Substitutions in a nanobody designed against a Flavobacteriales ferroxidase

The starting design is a 118-residue nanobody modelled against a mostly helical surface of a ferroxidase from Flavobacteriales.

Target sequence, possibly one domain of the protein: MSYLKMNDEEVLPVVVEMNILLADYHVYYQKSRSNHWNIVGRNFFDLHEKFEDMYNDARIKIDEIAERILTLRYHPMSQMEDYLKSSTIKEKAVLKSDRAMVLETLNDHKLLLEQMGKVMEKQKQLPMKELQI

Starting nanobody: EVQLQASGGGLVQPGGSLRLSCAASGIDFSGFLVSWYRQAPGKQREVVATILNSGIPYYQDSVEGRFTISRDMAKNTVYLQMNSLKPEDTAVYFCNANLYFSDDLNYWGQGTQVTVSS

Computed backbone of the complex, before any changes:
């Protein structure tokens, strides 16, 4: 970022929230995969396809978030243990019904969107010219 | 502009009933997951009931058999009929419309307070 001159202390609050979002996406990714594998019930075909779409999207977002953290000159959180500790989304035992999977996913998706909002809030606090690359 | 207008909260005795309404303007609920969430004091907001685009409802274990989510497509409104209310149902209730887990098309209504107390 040689021509975008932001100091490390100015970007740290954004990086902290991005790492939490990265952790959230890792847990969400695995939960969506588990739901895809284990889904049964009255909406099987729709939900099976939707959970697959969701984890494929999460995989893409994981890479994008990690690369944005690197662009800000920090290292992305990279250990599974750290993801589980930092995530606002909590891993749970394998859910046995479409109802449990849908309700849990709704709660998890809400948390994911809330964390996205926190990242966006911190980005607004940076000098606007100096945020762009 | 998209607005979700939640209403119908109030104070009720245990065993009583309330009907919450969530009316939408600026979007058509078709295609959306429409859900009711609640937030009790000191707790995270959590989903209580959702209704899929297909009309299939899902309920949290603690409210199954007591709450009914339904929709009226002509009025673009989703309802939560709450029967056999218990003190643990006390919370602020929020409606949410999300285009089937979309990150972008996600809308919240204002909260409506439900208090179950003798």
């Amino acid at each position: 970022m040689s021509y975008l001159k932001m100091n490390d202390e100015e970007v740290l609050p954004v990086v902290v929230e991005m790492n939490i979002l990265l952790a959230d996406y890792h847990v969400y990714y695995q939960k969506s995969r588990s739901n895809h594998w284990n889904i049964v019930g009255r909406n099987f075909f729709d939900l099976h396809e939707k959970f697959e779409d969701m984890y494929n999207d999460a995989r893409i977002k994981i890479d994008e978030i990690a690369e944005r953290i690197l662009t800000l000159r920090y290292h992305p959180m990279s250990q599974m243990e750290d993801y589980l500790k930092s995530s606002t989304i909590k891993e749970k035992a394998v859910l046995k019904s479409d109802r449990a999977m849908v309700l849990e996913t709704l709660n998890d998706h809400k948390l994911l969107l809330e964390q996205m909002g926190k990242v966006m809030e911190k980005q607004k606090q940076l000098p606007m010219k100096e945020l762009q690359i | 502009e998209v607005q979700l207008q939640a209403s119908g909260g109030g104070l009720v005795q245990p065993g009583g009933s309330l009907r919450l309404s969530c009316a939408a303007s600026g979007i058509d609920f078709s295609g959306f997951l429409v859900s009711w969430y609640r937030q009790a004091p000191g707790k995270q907001r959590e989903v209580v009931a959702t209704i899929l685009n297909s009309g299939i409802p899902y309920y949290q274990d603690s409210v199954e058999g007591r709450f009914t989510i339904s929709r009226d497509m002509a009025k673009n409104t989703v309802y939560l009929q709450m029967n056999s209310l218990k003190p643990e149902d006390t919370a602020v209730y929020f409606c949410n419309a999300n285009l089937y887990f979309s990150d972008d098309l996600n809308y919240w209504g204002q909260g409506t307070q439900v208090t179950v107390s003798s």

Residues are numbered sequentially along each chain, not by an antibody scheme. The nanobody's framework lies along the target helix running from Asp98 to Met116: binder Tyr37, Arg45 and Trp108 meet target Lys110, while binder Asp61 and Glu64 form salt bridges with target Arg99. CDR2 covers the start of that helix and a nearby loop, and CDR3 reaches both its far end and a neighbouring helix. All structures and changes in binding described here are computed predictions, not measurements.

Is binding worse or better with F101N? In CDR3, Phe101 rests against target Met54, Thr105, Leu106 and His109, and its backbone hydrogen-bonds to that histidine. Predicted binding is far worse, and the candidate cannot be placed reliably on the target. A small, polar asparagine probably cannot fill the largely nonpolar space that the ring occupies.

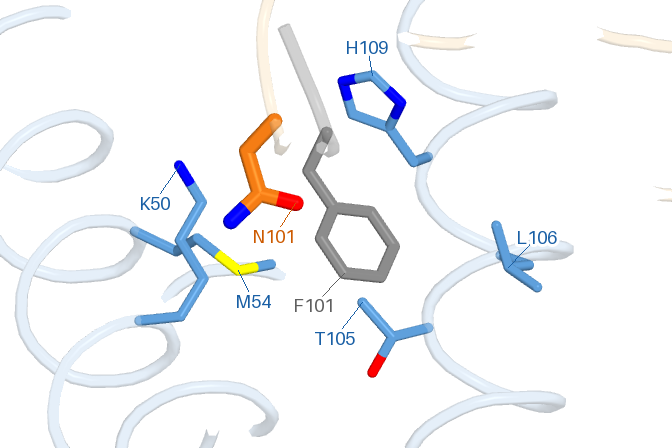
F101N overlaid on the earlier pose, with the old side chain gray, the new one orange, and target Lys50, Met54, Thr105, Leu106 and His109 blue. Here and below, any dashes link polar atoms that lie close in one sampled model; the discussion ignores those that don't recur across predictions.

Can I order I56R without worrying about losing binding? Ile56, in CDR2, leans on Arg42 in the target's loop. No, binding is predicted to drop, and no dependable pose emerges. A likely reason is that the substitution puts a longer, positively charged side chain beside a target residue that is already positive.

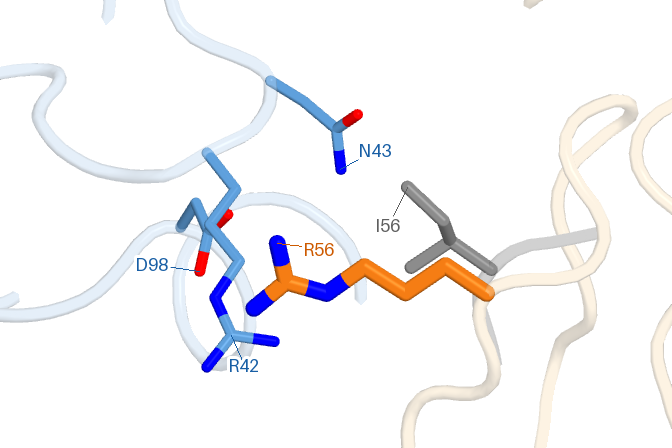
I56R with target Arg42, Asn43 and Asp98.

Would the S30G candidate outcompete the best design so far? Ser30, in CDR1, makes no lasting contact with the target. Plausibly not, as the two look evenly matched in the prediction. Glycine makes no lasting contact either, which suggests that this side chain contributes little. Serine stays.

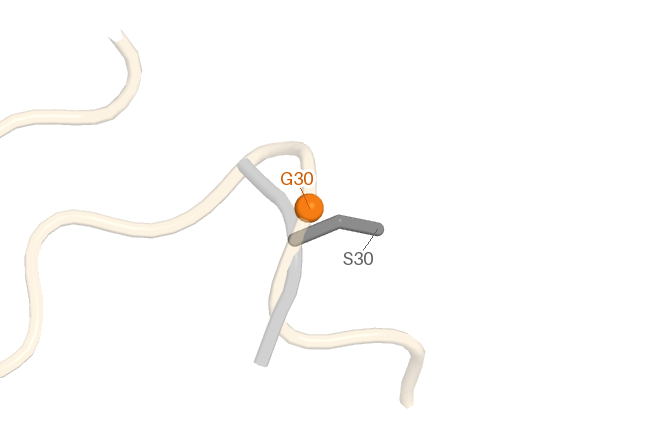
S30G, with no target residue near enough to draw.

How does the T50F candidate bind compared with the best design so far? Thr50, in CDR2, sits against target Leu106. The candidate is predicted to bind much more weakly and has no trustworthy pose. Although leucine is a reasonable partner for an aromatic ring, there may be too little room here for something so much larger than threonine.

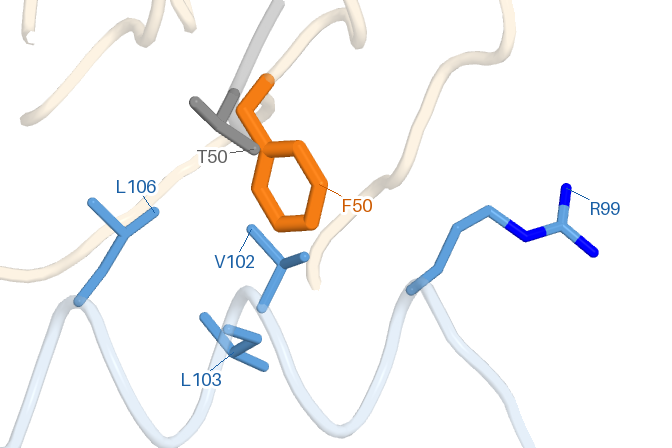
T50F with target Arg99, Val102, Leu103 and Leu106.

Assuming the N98Y candidate were built, would it beat the best design so far? The binder's Asn98, in CDR3, only grazes target His109. Probably not: it is expected to fall far short. Its placement is uncertain, so no new contacts explain the loss, but tyrosine may crowd the interface or disturb the shape of CDR3.

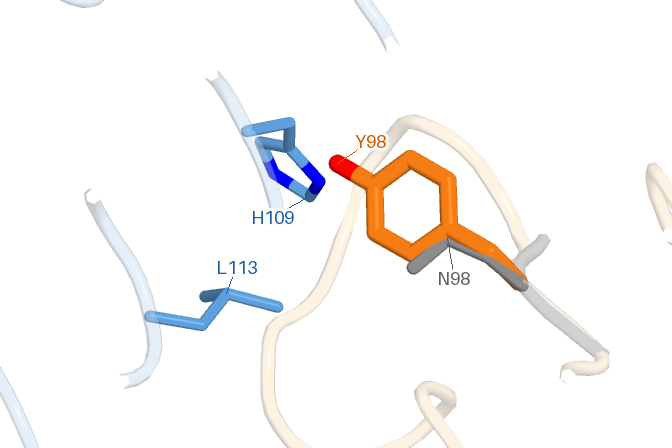
N98Y overlaid on the earlier pose, with target His109 and Leu113.

Suppose Y58K were present: would the nanobody become a poorer binder? Tyr58, in CDR2, hydrogen-bonds to target Asn43 and Asp98 and lies against Asp98, Arg99 and Val102. Yes, a far poorer one by prediction, with no settled pose. Lysine could in principle pair with the target's aspartate, but a flexible, charged chain apparently cannot replace a flat ring tipped with a hydroxyl.

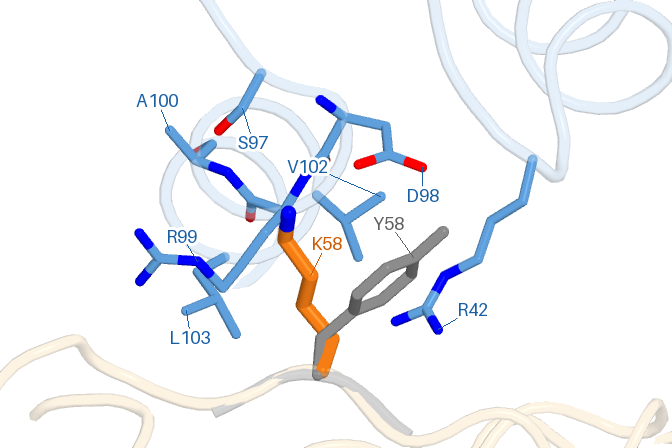
Y58K overlaid on the earlier pose, with target residues including Arg42, Asp98, Arg99 and Val102.

Does D103E make binding worse or better? Asp103, in CDR3, forms a salt bridge with target Lys61, hydrogen-bonds to His109, touches Leu113 and Met116, and lies near the like-charged Asp57. Neither: predicted binding is about unchanged, so aspartate stays. Glutamate keeps the salt bridge and the Met116 contact and remains near Asp57. It gives up target His109 and Leu113 but hydrogen-bonds to target Tyr25, while binder Tyr58 loses its bond to target Asn43. Preserving the negative charge may be what makes the exchange tolerable.

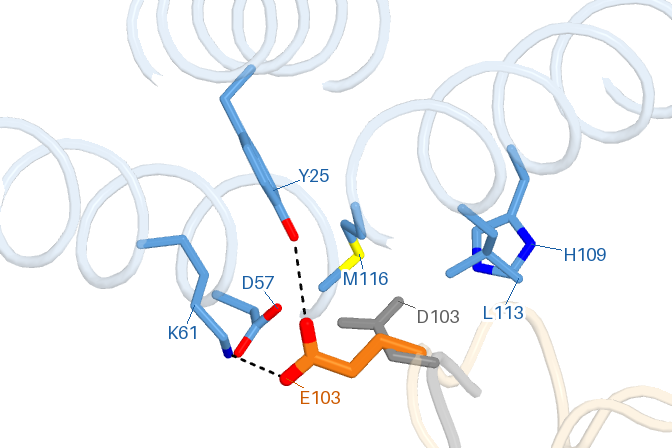
D103E with target Tyr25, Asp57, Lys61, His109, Leu113 and Met116.

Could I order D103W and expect to keep binding? It replaces the same aspartate, the partner of target Lys61 and His109. No, the computed binding drops sharply, and the candidate has no reliable placement. Tryptophan cannot form the salt bridge that both acidic residues make, and its bulk is probably hard to accommodate.

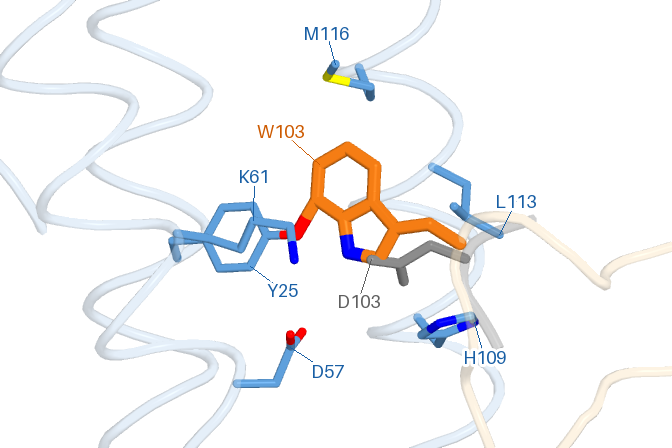
D103W with target Tyr25, Asp57, Lys61, His109, Leu113 and Met116.

Would the Y58N candidate win a contest for the target against the best design so far? The tyrosine it replaces links target Asn43 with Asp98, Arg99 and Val102. No, it is predicted to lose by a wide margin, and its pose is unresolved. Asparagine can form hydrogen bonds, but it presumably lacks the reach and broad packing surface of tyrosine.

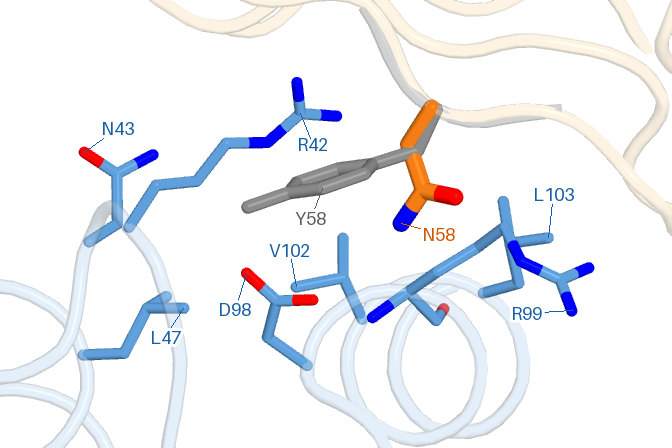
Y58N overlaid on the earlier pose, with target residues including Asn43, Asp98, Arg99 and Val102.

How does binding with Y100E compare with that of the best design so far? Tyr100, in CDR3, lies against target Lys50. The candidate is predicted to bind more tightly, so Y100E is carried forward. Glu100 forms a salt bridge with that lysine, suggesting that an opposite charge suits it better than a ring does. Elsewhere, binder Leu33 now meets target Leu106 and binder Ile56 meets target Asn43, which may also contribute.

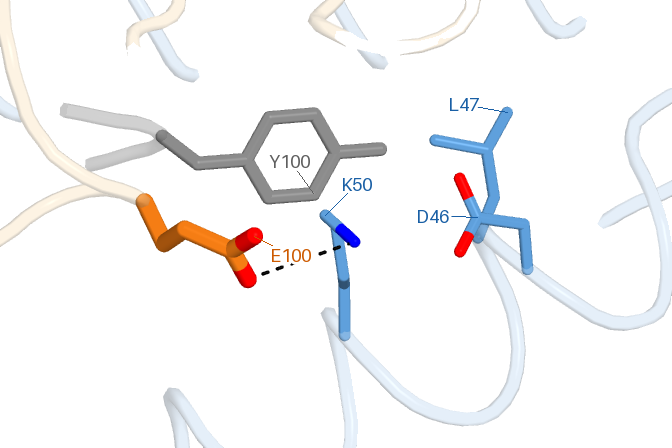
Y100E with target Asp46, Leu47 and Lys50.

If a candidate adding L33I were built, would it beat the best design so far? Leu33, in CDR1, rests on target Leu106 in that design. Most likely, yes: modelled binding improves, and L33I is carried forward alongside Y100E. Yet Ile33 only brushes that leucine, and binder Arg45 no longer packs against target Lys110, so the contacts do not explain the gain. Isoleucine, which branches closer to the backbone, might fit better within the nanobody itself.

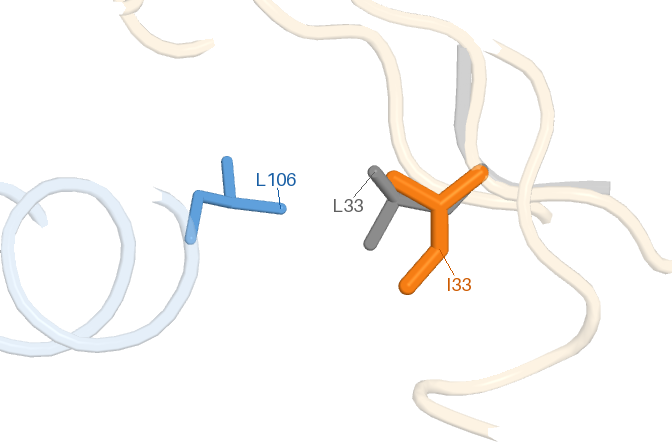
L33I with target Leu106.

Suppose I56F were added: would this be a poorer binder? Ile56 now touches both Arg42 and Asn43 in the target's loop. Yes, it is predicted to be much poorer. Phenylalanine touches the same two residues, but the backbone of binder Pro57 loses a hydrogen bond to target Arg42. The ring may push the loops out of register, and together with I56R this suggests that larger side chains fit badly here.

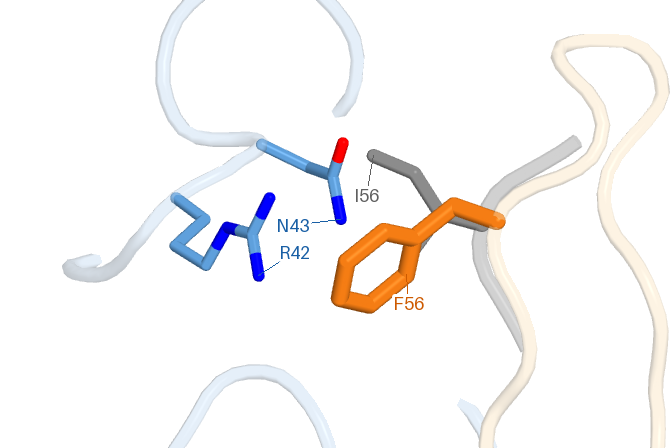
I56F with target Arg42 and Asn43.

Is binding better or worse with D103P? In the best design so far, Asp103 pairs with target Lys61 and contacts target Met116. Much worse, according to the prediction, which yields no convincing pose. Like tryptophan, proline removes the negative charge, and its constrained backbone may also bend CDR3 unfavourably.

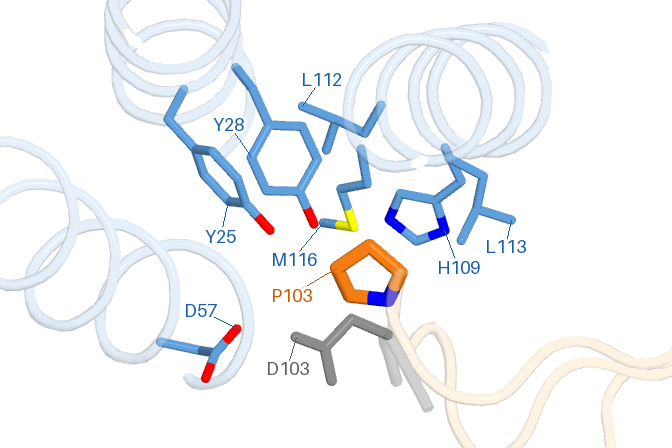
D103P with target residues including Tyr25, Asp57, His109, Leu113 and Met116.

Can S102F be ordered without concern for binding? Ser102, in CDR3, has only glancing contact with target His109 and Leu113. No, a large loss is predicted, and where the candidate would sit is unclear. Such light contacts do not account for the loss, though the loop may need a small or polar residue here to position its neighbours.

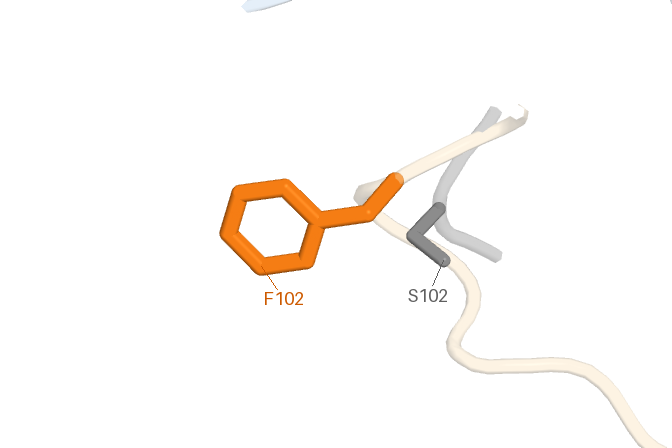
S102F overlaid on the earlier pose, with no target residue near enough to draw.

Would the Y58M candidate outcompete the best design so far? At this stage Tyr58 hydrogen-bonds to target Asp98 and still lies against Asp98, Arg99 and Val102. No, it is expected to lose heavily. The nanobody is modelled in a different pose, with Met58 against target Val15, Val16 and Tyr74. A nonpolar side chain alone seems insufficient to hold the earlier arrangement.

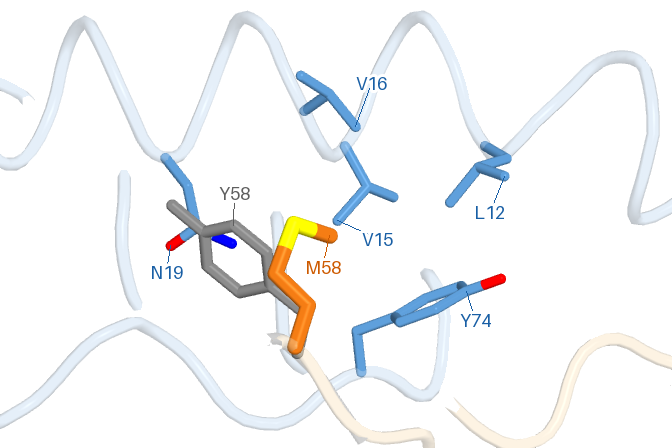
Y58M with the earlier binder overlaid on the candidate's pose, showing target Leu12, Val15, Val16, Asn19 and Tyr74.

Assuming the Y58F candidate were made, would it beat the best design so far? The substitution keeps the ring that lies against target Asp98, Arg99 and Val102 and removes the hydroxyl. Probably not: predicted binding falls far short, with no well-defined pose. Since only the hydroxyl differs, its hydrogen bond to target Asp98 is probably important. Lysine, asparagine and methionine likewise cannot present that group from a rigid ring.

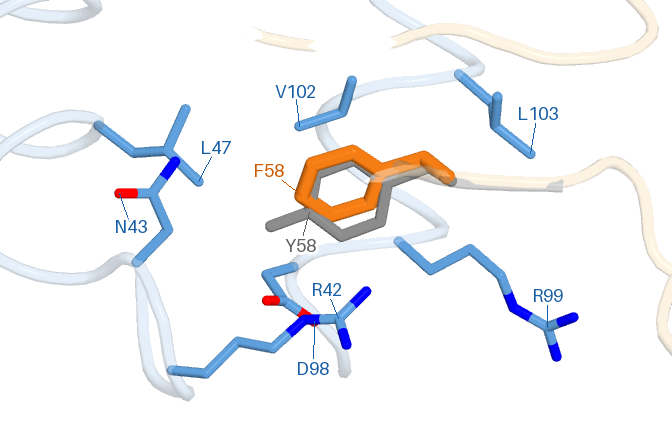
Y58F overlaid on the earlier pose, with target residues including Asn43, Asp98, Arg99 and Val102.

The best design overall carries L33I and Y100E: EVQLQASGGGLVQPGGSLRLSCAASGIDFSGFIVSWYRQAPGKQREVVATILNSGIPYYQDSVEGRFTISRDMAKNTVYLQMNSLKPEDTAVYFCNANLEFSDDLNYWGQGTQVTVSS

It is predicted to bind far better than the starting design, and its interface is modelled with moderate confidence.

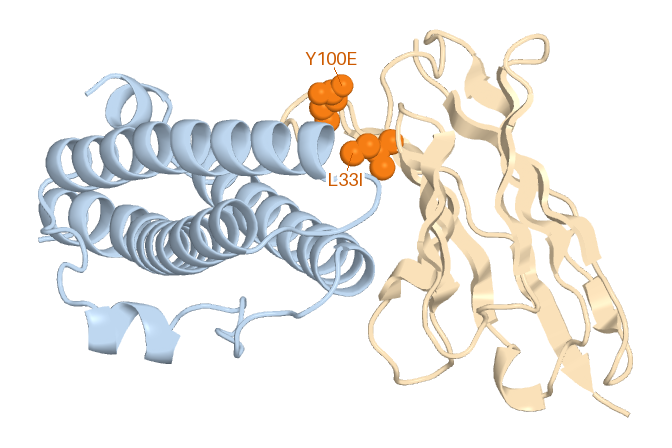
The final complex, with the target pale blue, the binder pale orange, and the side chains changed by L33I and Y100E as orange spheres.

What, then, does this target want from a binder? The predictions favor tyrosine at binder position 58, supplying both ring and hydroxyl beside target Asp98, and phenylalanine at 101 against the patch around target Met54 and Leu106. They also favor acidic side chains facing two target lysines: glutamate at binder position 100 for Lys50, and aspartate or glutamate at 103 for Lys61. Isoleucine is preferred to leucine at binder position 33, for reasons that remain unclear. The framework contacts with target Arg99, Leu106 and Lys110 persist in the final model, although no substitution tests them.

The predictions argue against replacing binder Tyr58, putting a small polar residue at 101, or giving up the charge at 103. They also favor keeping binder Thr50, Ile56, Asn98 and Ser102 compact: the aromatic residue tried at each is predicted to weaken binding greatly, even where the original hardly reaches the target, and arginine at 56 is disfavored too.